The binder covers a mostly helical face of the target, a DUF309 domain-containing protein from Aureibacillus halotolerans. A patch of aromatic and aliphatic side chains lies at the centre of this surface, with charged residues around its rim and a histidine-bearing stretch near the C-terminus along one side.

Target sequence: MTMHRDTNVPPEAFLSYLLHFHGTRDYFECHEILEDHWKSEDIKNPLWSGLIQLAVSQYHHRRGNFRGAVRLLEKAIVKLPADDPQLQELGVDGPQLHTLLNTLQTRAANQQLYKSVILPLSPSLQKACQVACDEQGLLFGQQSDLTNDSLINRHIERHLSDKRL

The starting design is a helical minibinder of 89 residues: EVEEYKKELDKVLDELMELFGIKSVEEFLREVPKEARPYVDPTLLLLWTLEFYQILGGSEEDVKEVKKEFEEYLEKLKEVVEKFRRERQ

Co-folded model of the target and the binder:
Amino acid sequence: MTMHRDTNVPPEAFLSYLLHFHGTRDYFECHEILEDHWKSEDIKNPLWSGLIQLAVSQYHHRRGNFRGAVRLLEKAIVKLPADDPQLQELGVDGPQLHTLLNTLQTRAANQQLYKSVILPLSPSLQKACQVACDEQGLLFGQQSDLTNDSLINRHIERHLSDKRL
Amino acid sequence: EVEEYKKELDKVLDELMELFGIKSVEEFLREVPKEARPYVDPTLLLLWTLEFYQILGGSEEDVKEVKKEFEEYLEKLKEVVEKFRRERQ
């Protein structure tokens, strides 16, 4: 479903990021999609690198790399301030996102087990993501399948593929 | 420098794959020996972290710490692969 916002239609890469963040839980793919978008910009917007760091932090947390998760969330918190108007323009609740980021960092710092989260999206953006997930046979908000070795180890799989094994 | 780390790790992974007859990504994910896995997984994760910092930026302190951890795990991986090589000869 396409939502019309004046001149601030979210980039396709951000919508795809949301689909993977909530539908496939493939945080490695989240990073690649937004990284490609971020690299294509003349002026590197820290909004995208903050969202990349959020996704990659969840990749680390899910694997039990608590230090990596804490480091990345620390960076993401700085790049995604609660009052950033860009977040609201994208359909993200900035204050709730800030609270979530701090909660995630605290959980990782205390070595608490990974738990899949849902980002604080506007009702219309969340509905659009739910529809996109449904169209691909994905359940929006599903927990990570921790038994899926390909999902958990995507960085290894990608490295070996790039190596042309 | 990160490219040099990648090349060095790839040489070690190539030797491991040759020793065990691993020819595909799927085989690698399935066949990597339990004794080597604790060093393969962190070394690749730390390499990805260094590549990530190279693109998105990282503090000098964070980069230095991750490089040190990478080097430590890579050395342990080399020791394990050398042990396998000697046992199979």

Helix 3 of the binder lays Leu45, Trp48 and Phe52 across the central patch. Helices 1 and 2 meet the target between Ile156 and Lys163, while acidic residues on helix 4 face target Arg67, Arg71 and Lys75. All structures and outcomes described here are computed, and none has been measured. Each trial makes one or two replacements in the template, meaning the best design so far, and is compared with it.

## Trial 1: Leu44 and Tyr53

Together, Leu44→Thr and Tyr53→Phe are predicted to bind much more weakly than the starting design. Binder Leu44 rests against target Ile156 and His159. The shorter threonine keeps Ile156 and hydrogen-bonds to target His155, but no longer reaches His159. Phe53 sits more fully against target Arg71 than the tyrosine does, and binder Asp41 gains a salt bridge to target Arg63. Lost nonpolar cover over His159 may outweigh these gains, although this pair alone cannot tell us which replacement is responsible. The template is unchanged.

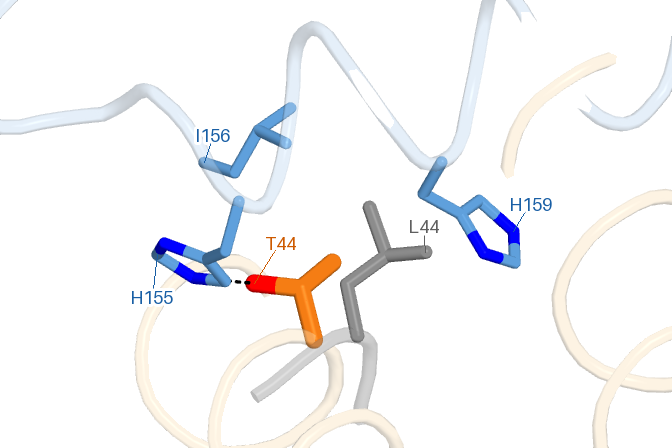
Leu44→Thr beside target His155, Ile156 and His159, with the old side chain in gray, the new one in orange and the target's residues in blue. In every panel, a dashed line is a polar contact in that particular model; the description keeps to bonds found in a majority of the models.

## Trial 2: Lys6

Lys6→Arg leaves predicted affinity about where it was. On binder helix 1, the lysine lies against target His159; arginine keeps that contact and adds a salt bridge to target Asp162. An ion pair at the edge of an interface competes with water, which may be why it earns so little. Lys6 stays.

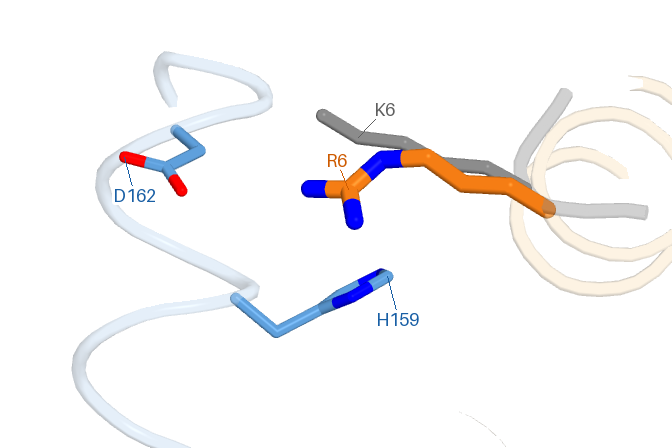
Lys6→Arg with target His159 and Asp162.

## Trial 3: Glu69

Glu69→Tyr is predicted to be tolerated, with no clear gain. The glutamate, on binder helix 4, forms a salt bridge with target Arg67, whereas the tyrosine only grazes that residue. The bridge seems dispensable, perhaps because binder Glu65 also pairs with Arg67. The template keeps Glu69.

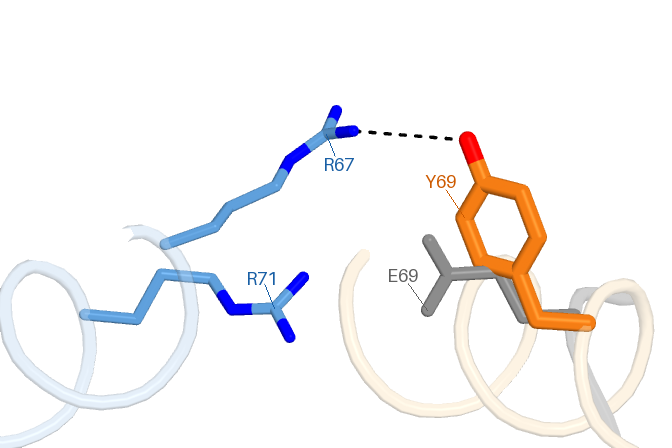
Glu69→Tyr near target Arg67 and Arg71.

## Trial 4: Leu47

With Leu47→Phe, predicted affinity increases. The leucine on binder helix 3 hardly reaches target His159, but the phenylalanine settles against it. A larger, flat side chain is a good partner for an imidazole ring, and it probably fills space that leucine leaves open. Phe47 enters the template.

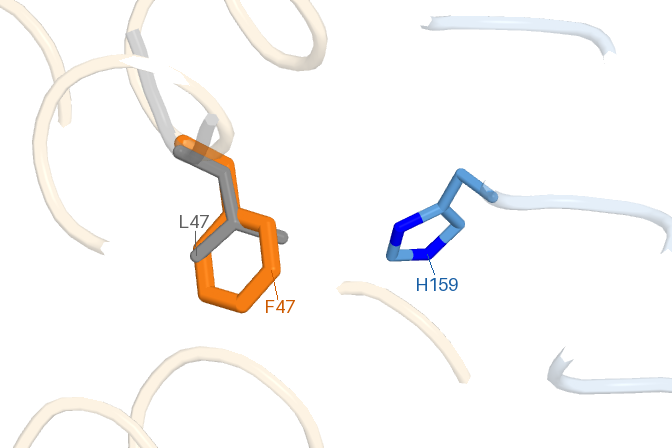
Leu47→Phe next to target His159.

## Trial 5: Glu65 and Val66

The calculation is largely indifferent to Glu65→Arg combined with Val66→Ile. Binder Glu65 makes salt bridges to target Arg67 and Arg71. Arginine gives these up and lies along Arg71, bringing like charges close together. Ile66 has no persistent contact with the target, where valine just brushes Arg71. That a charge reversal passes so quietly suggests a forgiving rim, though one replacement could be masking the other. Neither is kept.

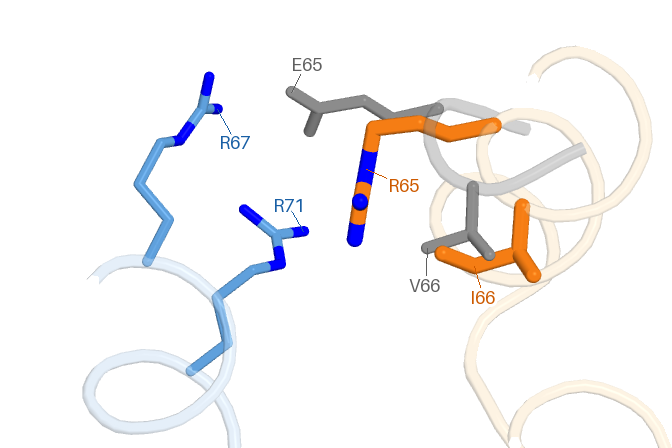
Glu65→Arg and Val66→Ile facing target Arg67 and Arg71.

## Trial 6: Lys6

Lys6→Arg, now in the template containing Phe47, makes no appreciable difference to predicted binding. Here the binder's lysine only skims target His159 and Lys163. Arginine makes fuller contact with His159, but the earlier bridge to Asp162 does not appear. Either long, basic side chain seems to serve, and lysine remains.

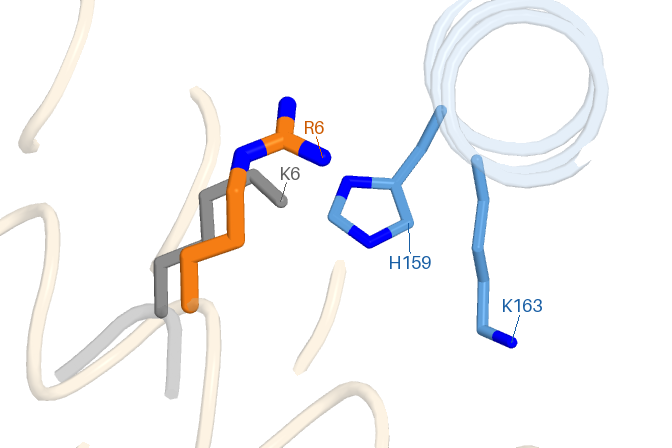
Lys6→Arg with target His159 and Lys163.

## Trial 7: Asp14 and Val25

Asp14→Asn and Val25→Ser are predicted to be tolerated as a pair, without improving on the template. Neutralizing binder Asp14 removes its salt bridge to target Lys163 and leaves only a glancing contact with target Leu165. On helix 2, serine touches the same target residues as valine, Glu157 and Leu160. Neither the charge nor the extra nonpolar bulk appears essential, and the template stands.

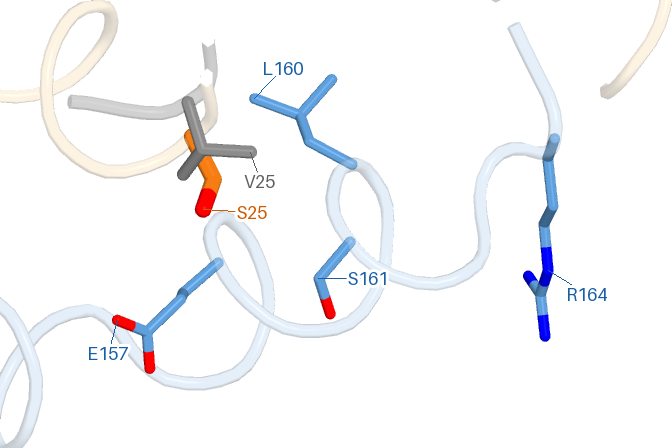
Val25→Ser among target Glu157, Leu160, Ser161 and Arg164.

## Trial 8: Leu56

Leu56→Asn is expected to enhance affinity. At the end of binder helix 3, leucine leans on target Trp38 and Ile52. Asparagine trades those nonpolar contacts for a hydrogen bond to target Glu35, and binder Trp48 picks up a contact with target His60. Where the central patch gives way to charged surface, an amide that can donate to a carboxylate may fit better than a hydrocarbon. Asn56 is carried forward alongside Phe47.

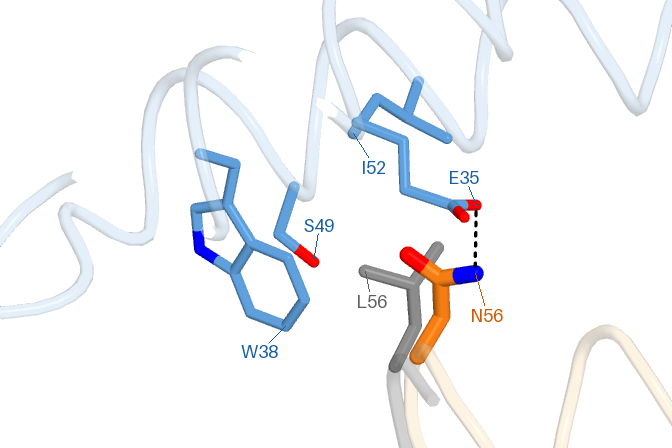
Leu56→Asn with target Glu35, Trp38, Ser49 and Ile52.

## Trial 9: Ser59

Predicted affinity hardly moves with Ser59→Asp. The serine, in the loop before binder helix 4, is only marginally in contact with target Lys75. Aspartate forms a salt bridge to it, and far away binder Met17 meets target Leu165. Lys75 already has a partner in binder Asp62, so another exposed carboxylate may have little to add. Ser59 is retained.

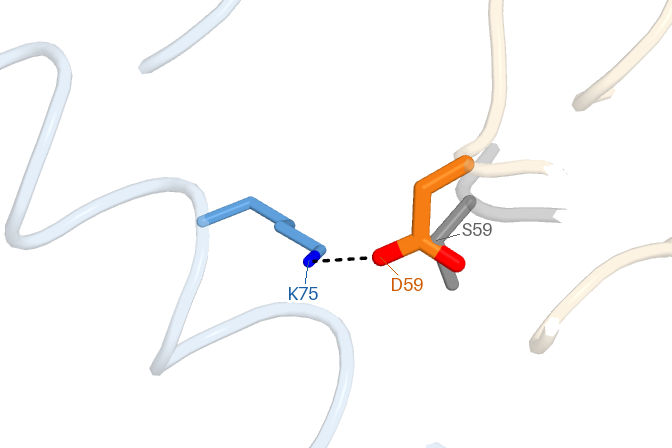
Ser59→Asp beside target Lys75.

## Trial 10: Leu45

Leu45→Lys is predicted to be severely damaging. The binder's leucine nestles among target His60, Asn65 and His155. Lysine loses His60 and keeps only a faint hold on the other two, and a new contact between binder Leu29 and target Asp149 does not compensate. The likely explanation is that this recess needs compact nonpolar bulk, and that a positive charge is costly to bury, especially with target Arg63 nearby. Leu45 stays.

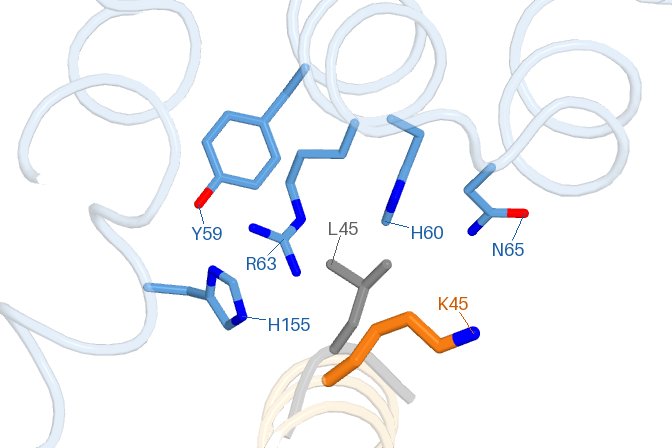
Leu45→Lys among target Tyr59, His60, Arg63, Asn65 and His155.

## Trial 11: Leu44

The design carrying Leu44→Ile is predicted to bind more weakly. Isoleucine preserves the contacts with target Ile156 and His159 and adds His155. Elsewhere, binder Leu9 reaches His159, while Trp48 loses target His60. These contacts offer no clear reason for the decline, though branching close to the backbone may make isoleucine an awkward fit where helix 3 meets the target. The replacement is dropped.

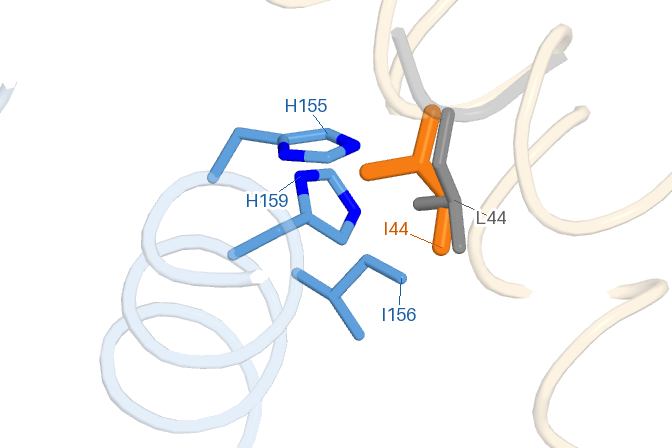
Leu44→Ile against target His155, Ile156 and His159.

## Trial 12: Leu44

On its own, Leu44→Thr is strongly disfavored by the calculation. As in trial 1, threonine hydrogen-bonds to target His155 and touches Ile156 but abandons His159; binder Trp48 also loses target His60. Threonine is therefore enough to cause a large predicted loss without Phe53. It shares isoleucine's branching and offers less nonpolar surface, and in this template the hydrogen bond apparently cannot make up the difference. Leucine remains in place.

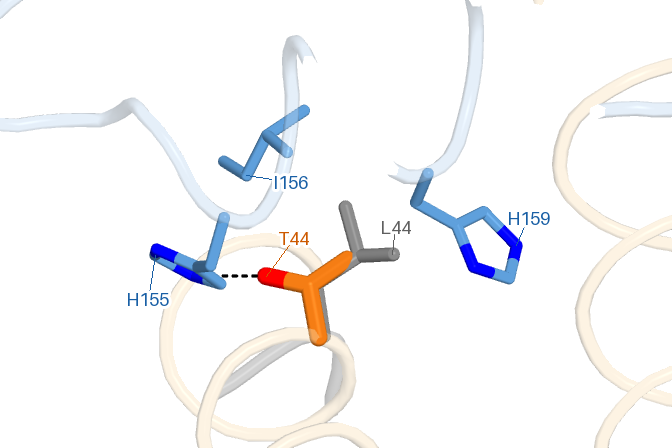
Leu44→Thr with target His155, Ile156 and His159.

## Trial 13: Asp41 and Leu44

When Asp41→Gly accompanies Leu44→Thr, the design is predicted to bind more tightly than the template. Binder Asp41 makes only slight contact with target Arg63 and Ile156, whereas Gly41 hydrogen-bonds through its backbone to target His155. Thr44 gives up leucine's contacts with Ile156 and His159 and also bonds to His155, as does the backbone of binder Leu45. Binder Leu9 gains target His159 and Leu29 gains Glu157, while Trp48 loses His60.

The only difference from trial 12 is the glycine, so it is what turns a large predicted loss into a gain. Removing the side chain plausibly lets the start of helix 3 settle around His155, in an arrangement that accommodates threonine. Gly41 is not tested with Leu44, so we cannot say whether threonine itself helps. Both replacements join the template.

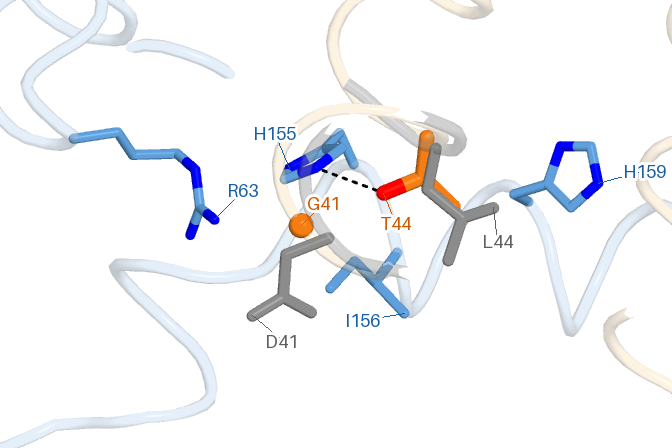
Asp41→Gly and Leu44→Thr with target Arg63, His155, Ile156 and His159.

## Trial 14: Arg37

Arg37→Phe is essentially neutral in the calculation. The binder's arginine has no lasting contact with the target, and phenylalanine only brushes target Asn153. Unlike the ring at position 47, this one finds little surface to lie against, which probably explains the lack of benefit. Arg37 is kept.

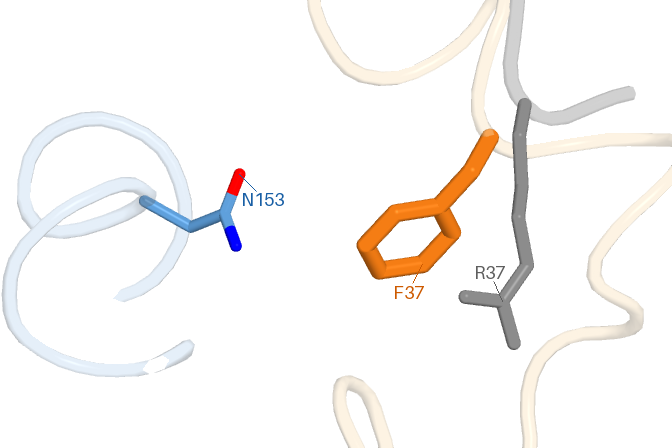
Arg37→Phe near target Asn153.

## Trial 15: Ile55

Predicted affinity decreases with Ile55→Leu. Near the end of binder helix 3, isoleucine sits firmly against target Glu35, while leucine makes only light contact with Glu35 and Trp38. Binder Asp62 also slips away from target Arg71. Since the two side chains are isomers, the loss points to shape, with isoleucine's branch apparently better placed to meet the target. The template keeps Ile55.

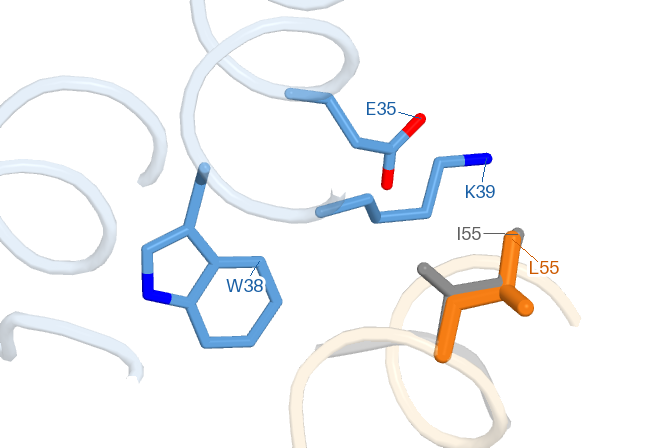
Ile55→Leu with target Glu35, Trp38 and Lys39.

## Trial 16: Ser24

Ser24→Thr has no evident effect on predicted affinity. This binder residue lies in the loop leading into helix 2, and neither side chain engages the target consistently. An added methyl group pointing at no partner would be expected to matter little. Serine stays.

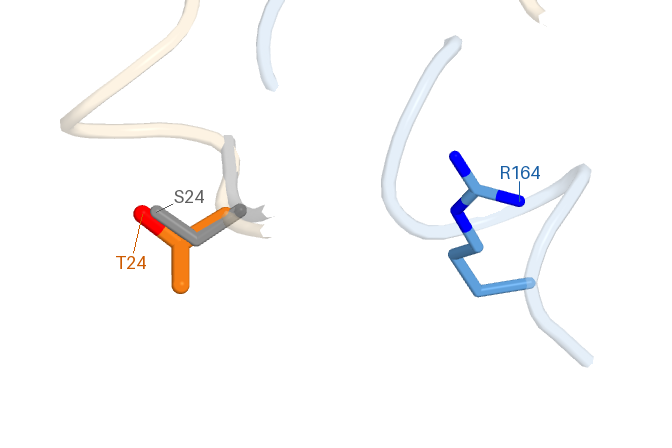
Ser24→Thr in the vicinity of target Arg164.

## Trial 17: Asp10 and Glu65

The combination of Asp10→Thr and Glu65→Gln is expected to reduce affinity. Binder Thr10 keeps the aspartate's hydrogen bond to target His159 but loses contact with Lys163. Gln65 forfeits the salt bridges to target Arg67 and Arg71 and merely grazes the latter. The bond from binder Gly41 to His155 also disappears, despite gains elsewhere: binder Lys6 pairs with target Asp162, Leu13 meets Leu160 and Thr44 meets Ile156.

Removing negative charge opposite basic target residues may be the cost, or the disturbance at His155 may be. Trial 5 hints that Glu65 is expendable, but it uses an earlier template, and neither replacement is isolated here. Both are discarded.

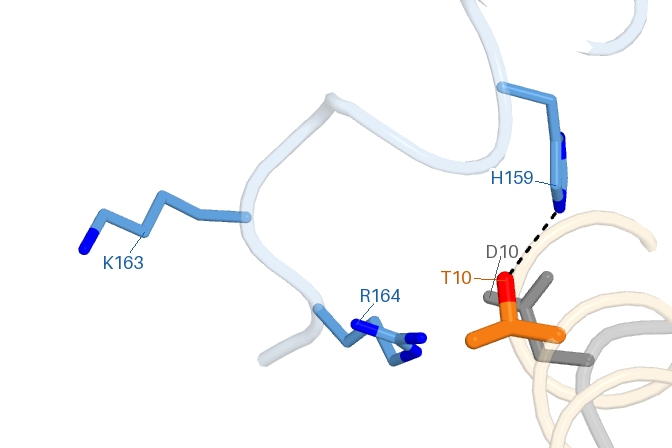
Asp10→Thr with target His159, Lys163 and Arg164.

## Trial 18: Gly41

Gly41→Pro is predicted to weaken binding sharply. Proline retains the backbone hydrogen bond to target His155 and adds contact with target Ile156, as does binder Thr44, so the contacts alone do not account for the result. The ring may crowd the target or restrict the binder's backbone. That would fit the comparison with aspartate: beside Thr44, both residues with a side chain fare far worse than glycine. Gly41 remains.

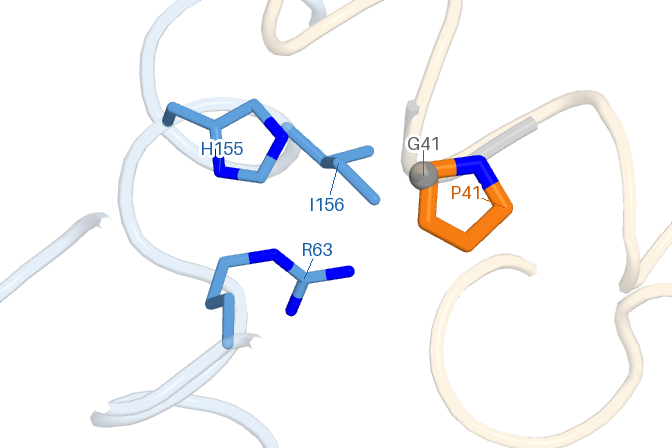
Gly41→Pro with target Arg63, His155 and Ile156.

## What this target wants

The best design overall is the template from trial 13, carrying Asp41→Gly, Leu44→Thr, Leu47→Phe and Leu56→Asn. It is predicted to bind much more tightly than the starting design, with a confidently modelled interface.

Final sequence: EVEEYKKELDKVLDELMELFGIKSVEEFLREVPKEARPYVGPTTLLFWTLEFYQINGGSEEDVKEVKKEFEEYLEKLKEVVEKFRRERQ

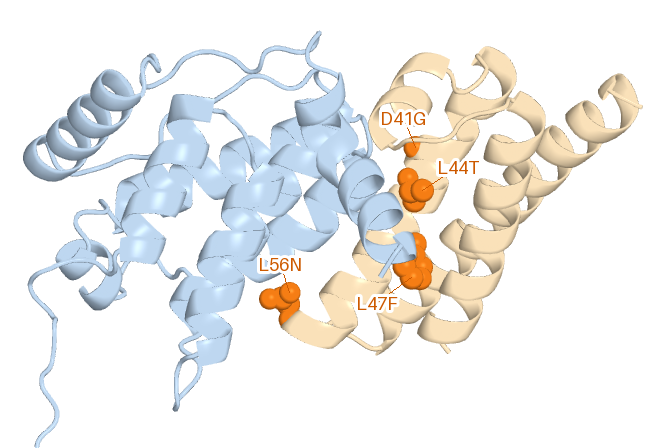
The whole final complex, with the target in pale blue, the binder in pale orange and the side chains that differ from the start as orange spheres.

The predictions favor an interface carried by binder helix 3. Trp48 lies against target Phe28, His31, Val56, Tyr59 and His155, and Phe52 against His31, Ile52, Gln53, Val56 and Leu72; both look central, although neither is varied. Around them, the calculation prefers nonpolar leucine at position 45, an aromatic ring at 47 against target His159, and isoleucine at 55 with a hydrogen-bonding asparagine at 56, both facing target Glu35. At target His155 it favors Gly41 together with Thr44.

The replacements to avoid, on these predictions, are lysine at 45, proline at 41, leucine at 55, and threonine or isoleucine at 44 while Asp41 is present. Asp10 and Glu65 are best not neutralized together. Otherwise the rim is tolerant, and extra salt bridges there bring no clear predicted gain. The modelled improvements come from fitting the side chains and backbone of helix 3 to the surface beneath them, sometimes with neighbouring positions changed together.